# Fitting a minibinder to a (2Fe-2S) ferredoxin domain

The surface this binder covers combines helix, strand and loop, with hydrophobic side chains lying among polar and charged ones. It belongs to a (2Fe-2S) ferredoxin domain-containing protein from Spirochaetota, and the binder is a helical miniprotein of 93 residues.

Target sequence: MEQKAEKHRITICMGSSCFSRGNSVNAELVQRLIQEGKIRAELQDAEVTGTLCEGLCKDGPIVIIDGIIHRQVTPMVLQDLLTSSNRVRERA

Starting binder: SRRRRAFKRILVEEIAALKRLARKAVKSKRYRRFVLSELDVIEANADLYAEEMARDRLTALAMIDFFQVFGRTDKNLKPLADRFERRVRRVLQ

Predicted structure:
């Protein structure tokens, strides 16, 4: 196993509001997409972490991908974010 | 399930301890109130948290990270955040 100095990161808010509004399902979805190899290739070895999103509870569920805060993340939105080839490369 | 009951016991016990410590040691009234309020709601939903932690390893690991936020924000809470992590990781072994 080899760790690189630079890793992509997926952060899931585990605070009471985000968790009850859907991040419990979103966390399971992340694990499933990685296990099934359906996640975008660059995210296959991403570091998955939890956090408390102070001050963003009304906009929950909150998921942060490579420092970009995504608000009101339903499981369908999250699946698109993690599996679709999208404009991420265009914006880099 | 056996794992779900273990996680629930850990949550209930460690939340109670963390609330007691926060009342005693967290100096900022604003932050203390915030911590206690979050812990109250998590405690009230302990069955949901325990079930998802048991069903999904990433959820259990994310909860460790969540509790460590308290320890990073106020050093007085760090020993309990560390203890929570140790207990959860033992169940995940």
């Amino acid at each position: 196993m080899e760790q690189k100095a630079e890793k992509h990161r997926i952060t899931i808010c585990m605070g009471s509001s985000c968790f009850s509004r859907g991040n419990s399902v979103n966390a399971e979805l992340v694990q499933r997409l990685i296990q099934e190899g359906k996640i975008r290739a660059e995210l296959q070895d991403a570091e998955v972490t939890g956090t408390l999103c102070e001050g963003l509870c009304k906009d929950g569920p909150i998921v942060i991908i490579d420092g970009i805060i995504h608000r009101q993340v339903t499981p369908m939105v999250l699946q698109d974010l993690l599996t679709s080839s999208n404009r991420v490369r265009e914006r880099a | 399930s056996r794992r779900r009951r273990a996680f629930k016991r850990i949550l209930v016990e460690e939340i109670a301890a963390l609330k007691r410590l926060a009342r005693k040691a967290v100096k900022s009234k604003r932050y203390r109130r915030f911590v206690l309020s979050e812990l109250d709601v998590i405690e009230a939903n302990a069955d949901l948290y325990a079930e998802e932690m048991a069903r999904d390893r990433l959820t259990a690991l994310a909860m460790i990270d969540f509790f460590q936020v308290f320890g990073r924000t106020d050093k007085n809470l760090k020993p309990l955040a560390d203890r929570f992590e140790r207990r959860v990781r033992r169940v995940l072994q």

Every structure and every change in binding here is computed, not measured. Each variant is built on, and compared with, the best design so far, called the incumbent. All substitutions are in the binder.

## Side chains along helices 2 and 3

Does E38D, in helix 2, damage predicted binding to the target?

Result: It does; predicted binding suffers. Aspartate keeps the negative charge but shortens its reach. Neither this variant nor the starting design can be placed reliably on the target, so no contact explains the loss.

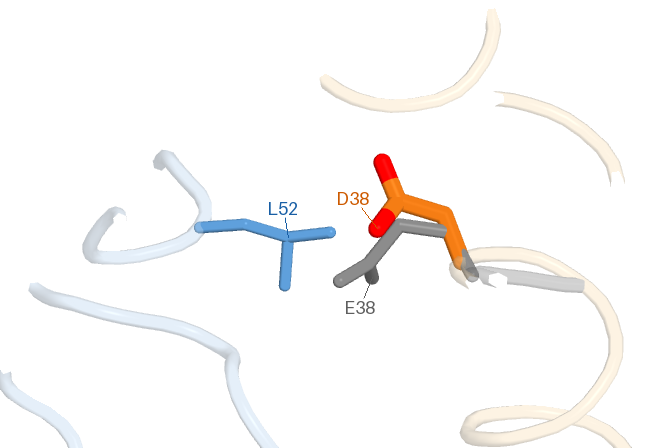
E38D near target L52, with the old binder laid onto the new pose; close-ups show the old side chain in gray, the new in orange and target residues in blue. Here and below, any dashes link polar atoms that lie close in one sampled model; the text counts only contacts that most of the models share.

What's the binding verdict on D65E, in helix 3?

Result: Unfavorable: weaker computed binding. Here an acid grows by one methylene group. The binder's placement remains uncertain, leaving the cause open.

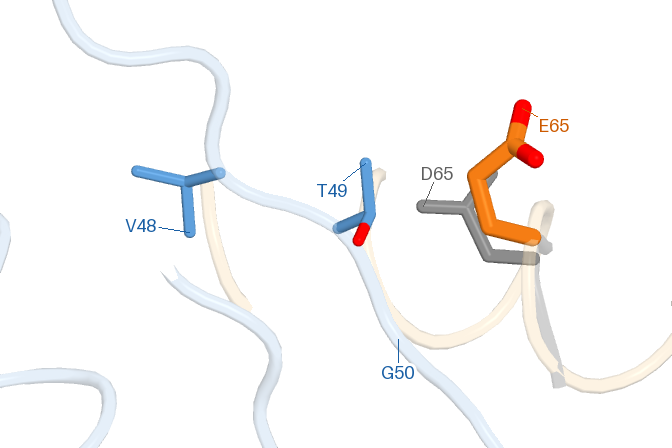
D65E with target V48, T49 and G50.

Is the R55Y variant, altered at the end of helix 2, expected to bind worse than the incumbent?

Result: Yes, it is predicted to be worse. A flexible, positive side chain becomes a neutral aromatic one. The lost charge may matter, but there is no dependable complex to check this against.

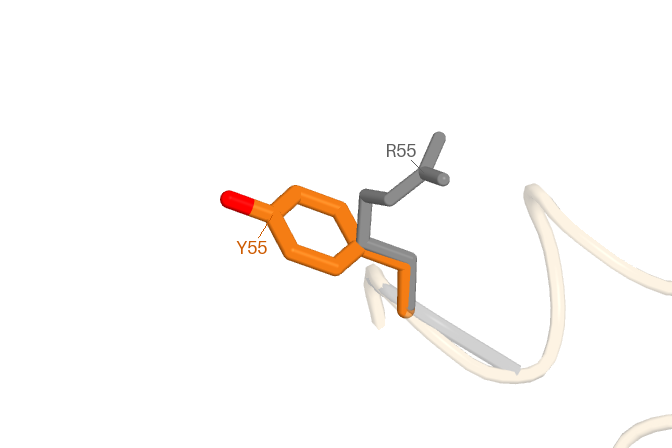
R55Y, with the old binder laid onto the new pose and no target residue near enough to draw.

Does the M63V variant, altered in helix 3, bind more tightly in the model?

Result: No, it is modelled to bind less tightly. Branched valine is shorter than methionine and generally suits helices less well. Either could contribute, though the contacts are unknown.

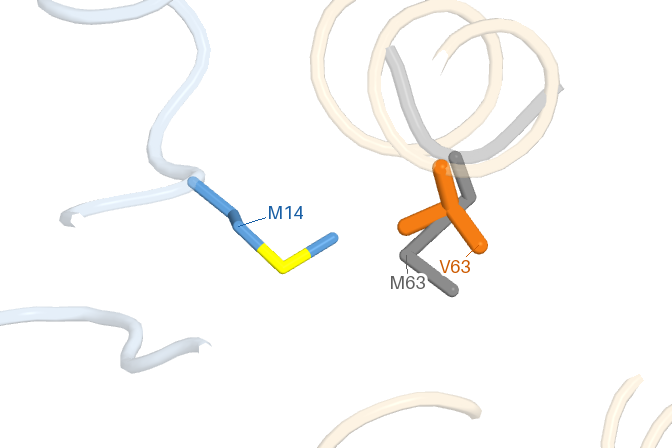
M63V near target M14, with the old binder laid onto the new pose.

Is the binder improved by D65N, in helix 3?

Result: It appears not; predicted binding worsens. Asparagine keeps aspartate's size without its charge. Together with D65E, this suggests that both length and charge matter, although the docking is again unresolved.

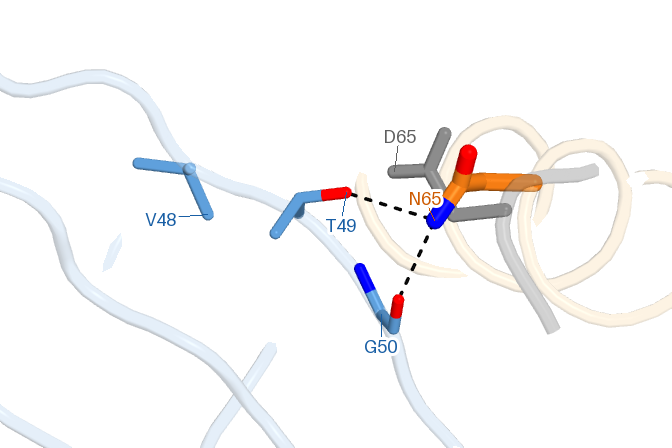
D65N with target V48, T49 and G50.

Is R55G, in helix 2, likely to strengthen predicted binding?

Result: No, it is expected to weaken it. Glycine removes the side chain and tends to loosen helices. No trustworthy structure shows the cause, but both replacements at this position give up a positive charge.

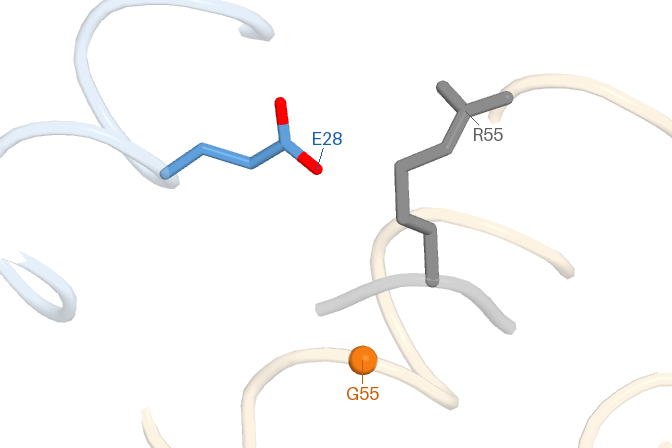
R55G near target E28.

Does V41G, midway along helix 2, damage predicted binding?

Result: It doesn't; predicted binding improves greatly, and this variant becomes the incumbent. The binder now takes a well-defined position, with G41 just grazing target S16. Helix 2 probably needs to approach so closely here that valine gets in the way, and the clearance outweighs glycine's usual cost to a helix.

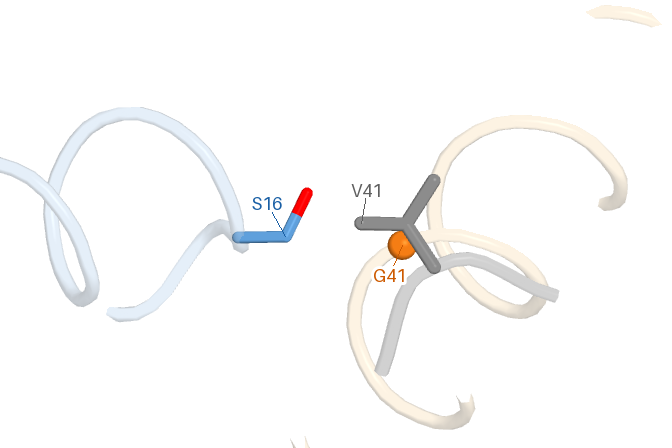
V41G beside target S16.

## Around target L52, Q31 and S16

What's the binding verdict on F70W, in helix 3?

Result: Indifferent: no real change is predicted, and F70 stays. Either ring rests against target L52. Phenylalanine seems to supply all the hydrophobic surface that this leucine can use.

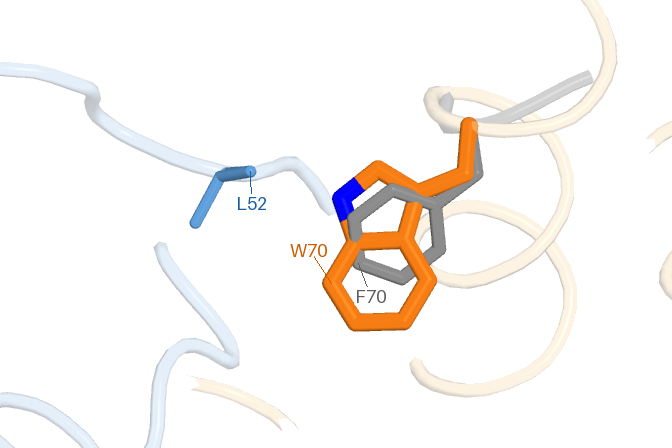
F70W beside target L52.

Is the E38H variant expected to bind worse than the incumbent?

Result: Yes, far worse in the prediction. In the incumbent, E38 hydrogen-bonds from helix 2 to the backbone of target S16 and lies against target L52. With histidine, the binder no longer docks reliably. A carboxylate with glutamate's reach may be what suits this spot, which would also fit E38D.

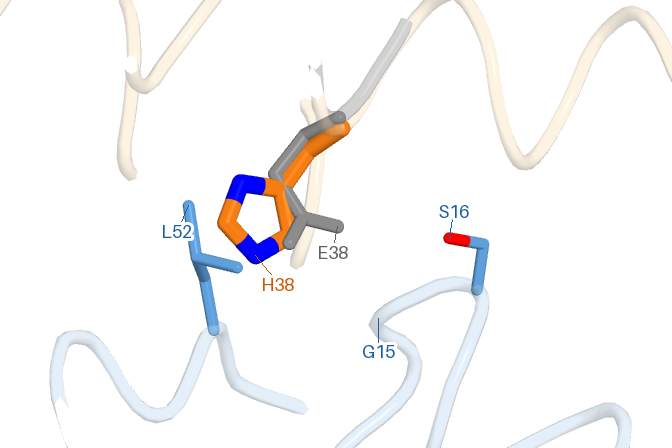
E38H laid onto the earlier design's pose, with target G15, S16 and L52.

Does the L58F variant, altered at the start of helix 3, bind more tightly in the model?

Result: No, it is modelled to bind less tightly. L58 nestles against target Q31 and V48, and its backbone hydrogen-bonds to that glutamine. Phenylalanine keeps both neighbors and reaches target I12 and A27, but the hydrogen bond disappears. The ring may displace the backbone, at a cost the wider packing cannot repay.

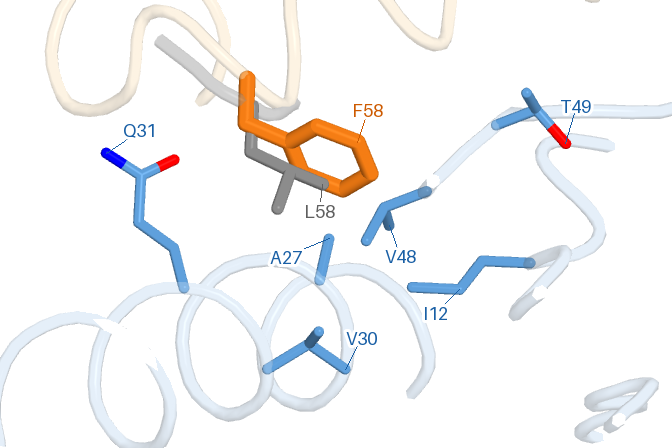
L58F among target I12, A27, V30, Q31, V48 and T49.

Is the binder improved by I42F, in helix 2?

Result: It appears not; computed binding worsens sharply. I42 only brushes target S16, whereas phenylalanine presses on target M14, G15 and S16. Sitting next to binder G41, the ring plausibly crowds the place where the two proteins need to come close.

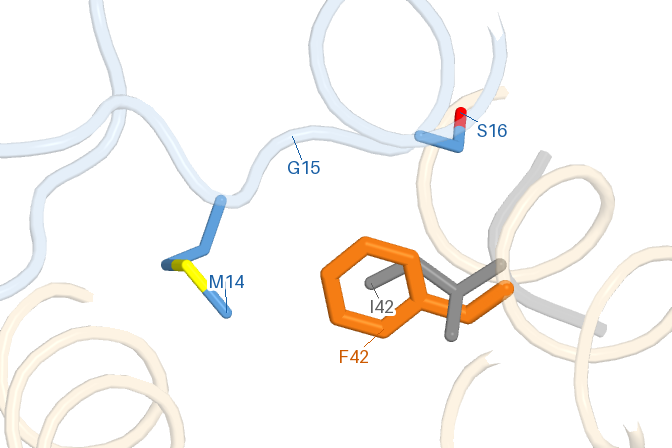
I42F with target M14, G15 and S16.

Is G41H likely to strengthen predicted binding?

Result: No, it is expected to weaken it severely. Glycine's light touch on target S16 gives way to a complex with no settled arrangement. Histidine and valine both fare far worse than glycine, supporting the inference that there is little room here.

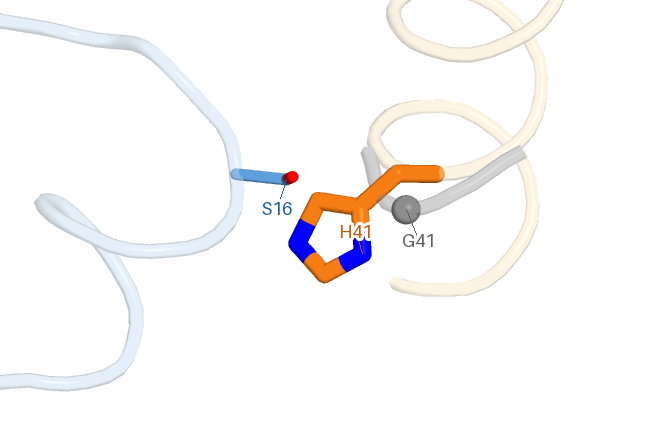
G41H beside target S16.

## The binder's loop and helix 3

Does D56N, in the loop between helices 2 and 3, damage predicted binding?

Result: It doesn't; predicted binding improves, and D56N joins V41G in the incumbent. Both side chains lie against target E28 and Q31, but asparagine adds a hydrogen bond to the glutamine. Its amide can donate as well as accept hydrogen bonds, and it brings no negative charge near target E28. Either effect may help.

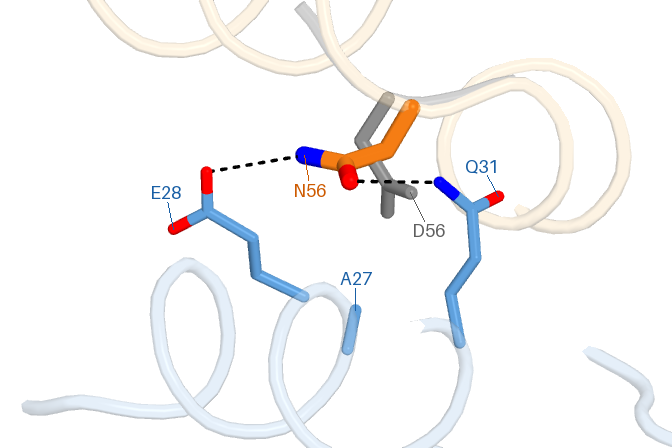
D56N with target A27, E28 and Q31.

What's the binding verdict on L58W?

Result: Unfavorable: much weaker computed binding. In this incumbent, L58 fits against target V30, Q31 and V48 while making its backbone hydrogen bond. Tryptophan retains only the packing with target Q31. Both aromatic replacements lose the hydrogen bond, suggesting a niche sized for leucine.

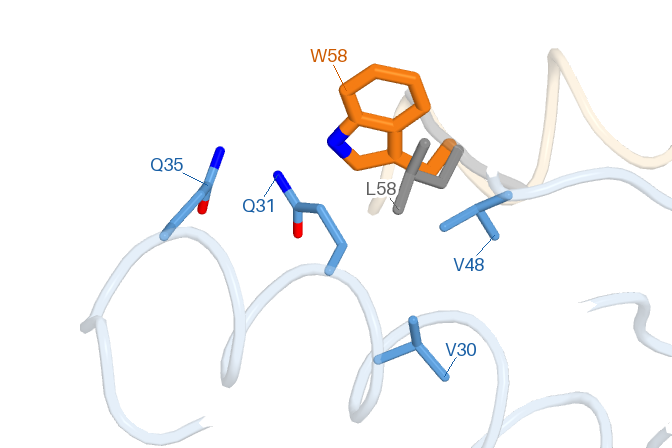
L58W with target V30, Q31, Q35 and V48.

Is the F66A variant, altered in helix 3, expected to bind worse than the incumbent?

Result: No, it is predicted to be better, and F66A is carried forward. Alanine still meets target M14 and L52, though no longer target G15. Elsewhere, binder V69 gains contact with target T51, while binder E38 loses contact with target L52. Removing the ring may let helix 3 settle more comfortably against the target's strand.

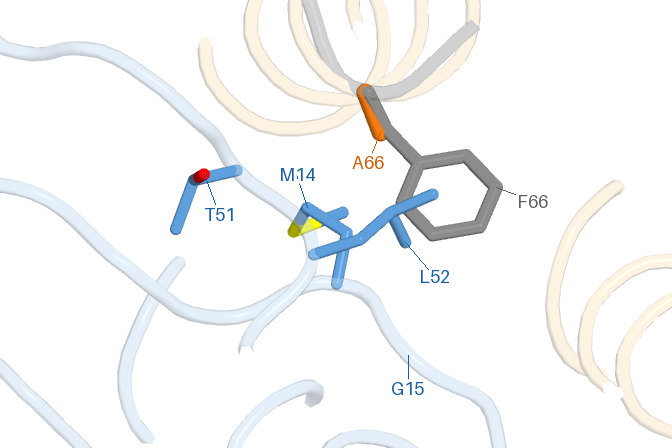
F66A with target M14, G15, T51 and L52.

## Polar positions on helix 2

Does the N45L variant bind more tightly in the model?

Result: No, it is modelled to bind about as tightly, so N45 stays. Asparagine skims target S16 and S20. Leucine sits more firmly on target S16, and binder E38 regains its contact with target L52. A small polar serine probably offers little reward for added hydrophobic surface.

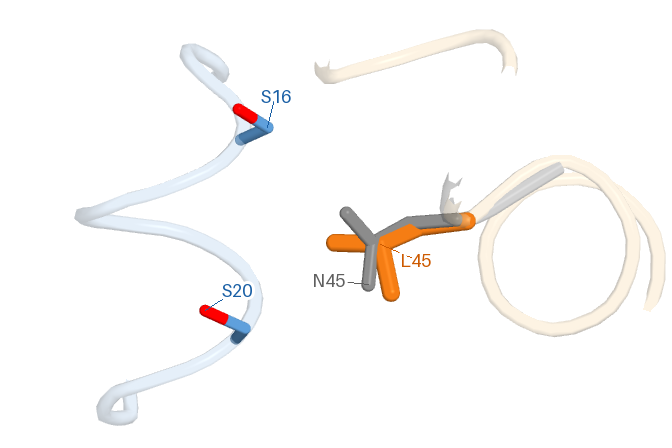
N45L near target S16 and S20.

Is the binder improved by R30K?

Result: It appears not; predicted binding hardly changes, and R30 stays. Arginine forms a salt bridge with target E54, while lysine, though also positive, finds no lasting partner on the target. The bridge seems to contribute little, as is common for exposed ion pairs.

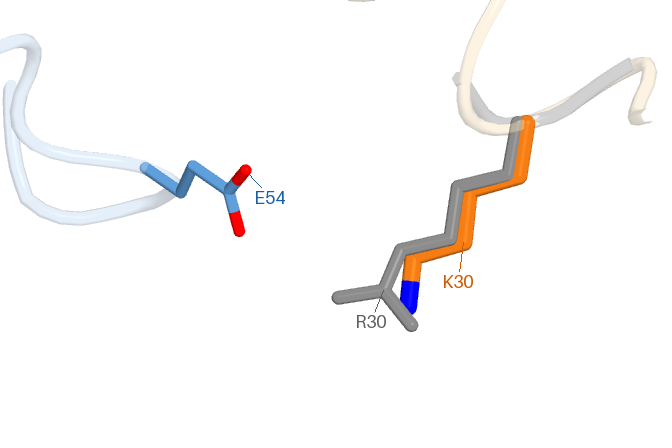
R30K near target E54.

## Helix 3 over target M14

Is A66I likely to strengthen predicted binding?

Result: No, it is expected to weaken it. Isoleucine keeps alanine's contacts with target M14 and L52 and adds target G50 and T51, while the backbone of binder R57 gains a hydrogen bond to target Q31. However, binder V69 parts from target T51 and L52, and binder R30 loses its salt bridge. Like phenylalanine, isoleucine may prop the helix away from the strand.

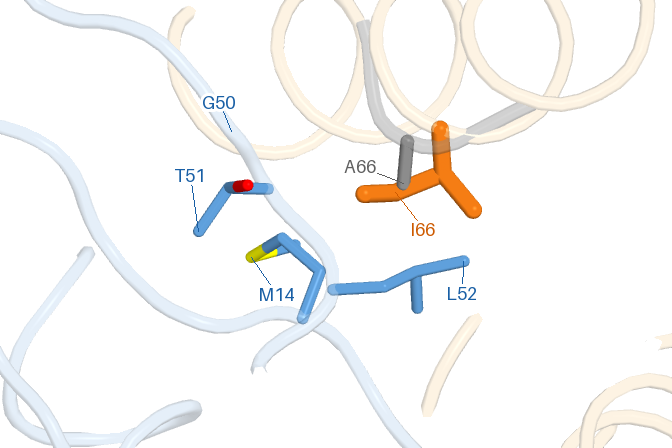
A66I with target M14, G50, T51 and L52.

Does M63W damage predicted binding?

Result: It does; predicted binding suffers greatly. M63 rests on target M14. Tryptophan also reaches target F19, and the backbone of binder R57 again bonds to target Q31. Meanwhile, binder L48 leaves target F19 and S20, and binder Y49 loses its hydrogen bond to the backbone of target M14. The large ring probably pushes helix 2 off its contacts. With M63V also unfavorable, methionine's slender, flexible chain appears to fit best of the three.

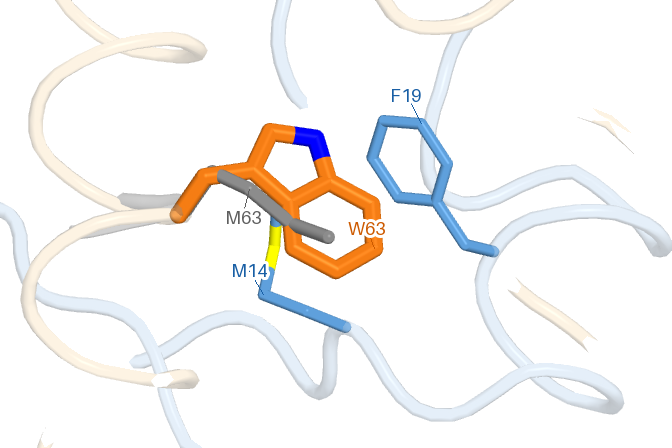
M63W with target M14 and F19.

## The whole interface

The best design overall is V41G+D56N+F66A. It is predicted to bind far better than the start, and its interface is modelled with confidence.

Final binder: SRRRRAFKRILVEEIAALKRLARKAVKSKRYRRFVLSELDGIEANADLYAEEMARNRLTALAMIDAFQVFGRTDKNLKPLADRFERRVRRVLQ

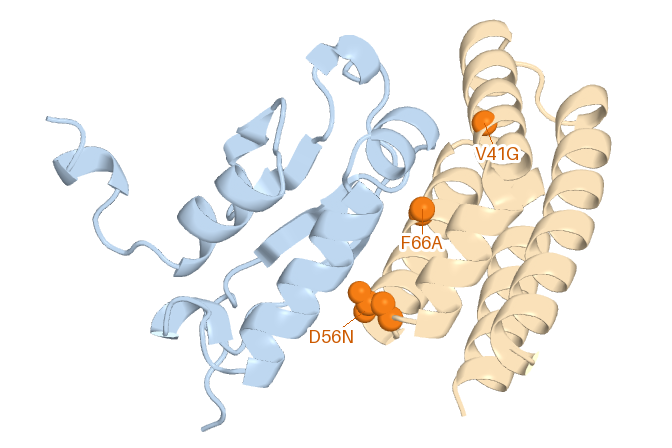
The final complex, with the target in pale blue, the binder in pale orange and the substitutions V41G+D56N+F66A as orange spheres.

The predictions favor small residues where the helices approach the target: glycine at binder position 41, opposite target S16, and alanine at 66, against target M14 and L52. Hydrophobic side chains carry much of the remaining modelled interface. Binder L58 meets target V30 and V48, binder A62 and M63 cover target M14, and binder F34, V69 and F70 gather around target L52. Binder L48, Y49 and T59 lie against target F19. Of these, only 58, 63 and 70 are tested, favoring leucine, methionine and either phenylalanine or tryptophan, respectively.

Among polar positions, the predictions favor a neutral amide at 56 for target Q31, arginine at 55 opposite target E28, and aspartate at 65 for the backbone of target G50. Glutamate is preferred at 38, although it is not among the final design's contacts. Positions 30 and 45 tolerate the substitutions tried.

Above all, the predictions argue against extra bulk at binder positions 41, 42, 58, 63 and 66. A larger side chain there may touch more of the target, yet it can cost the binder hydrogen bonds and close packing that it already has.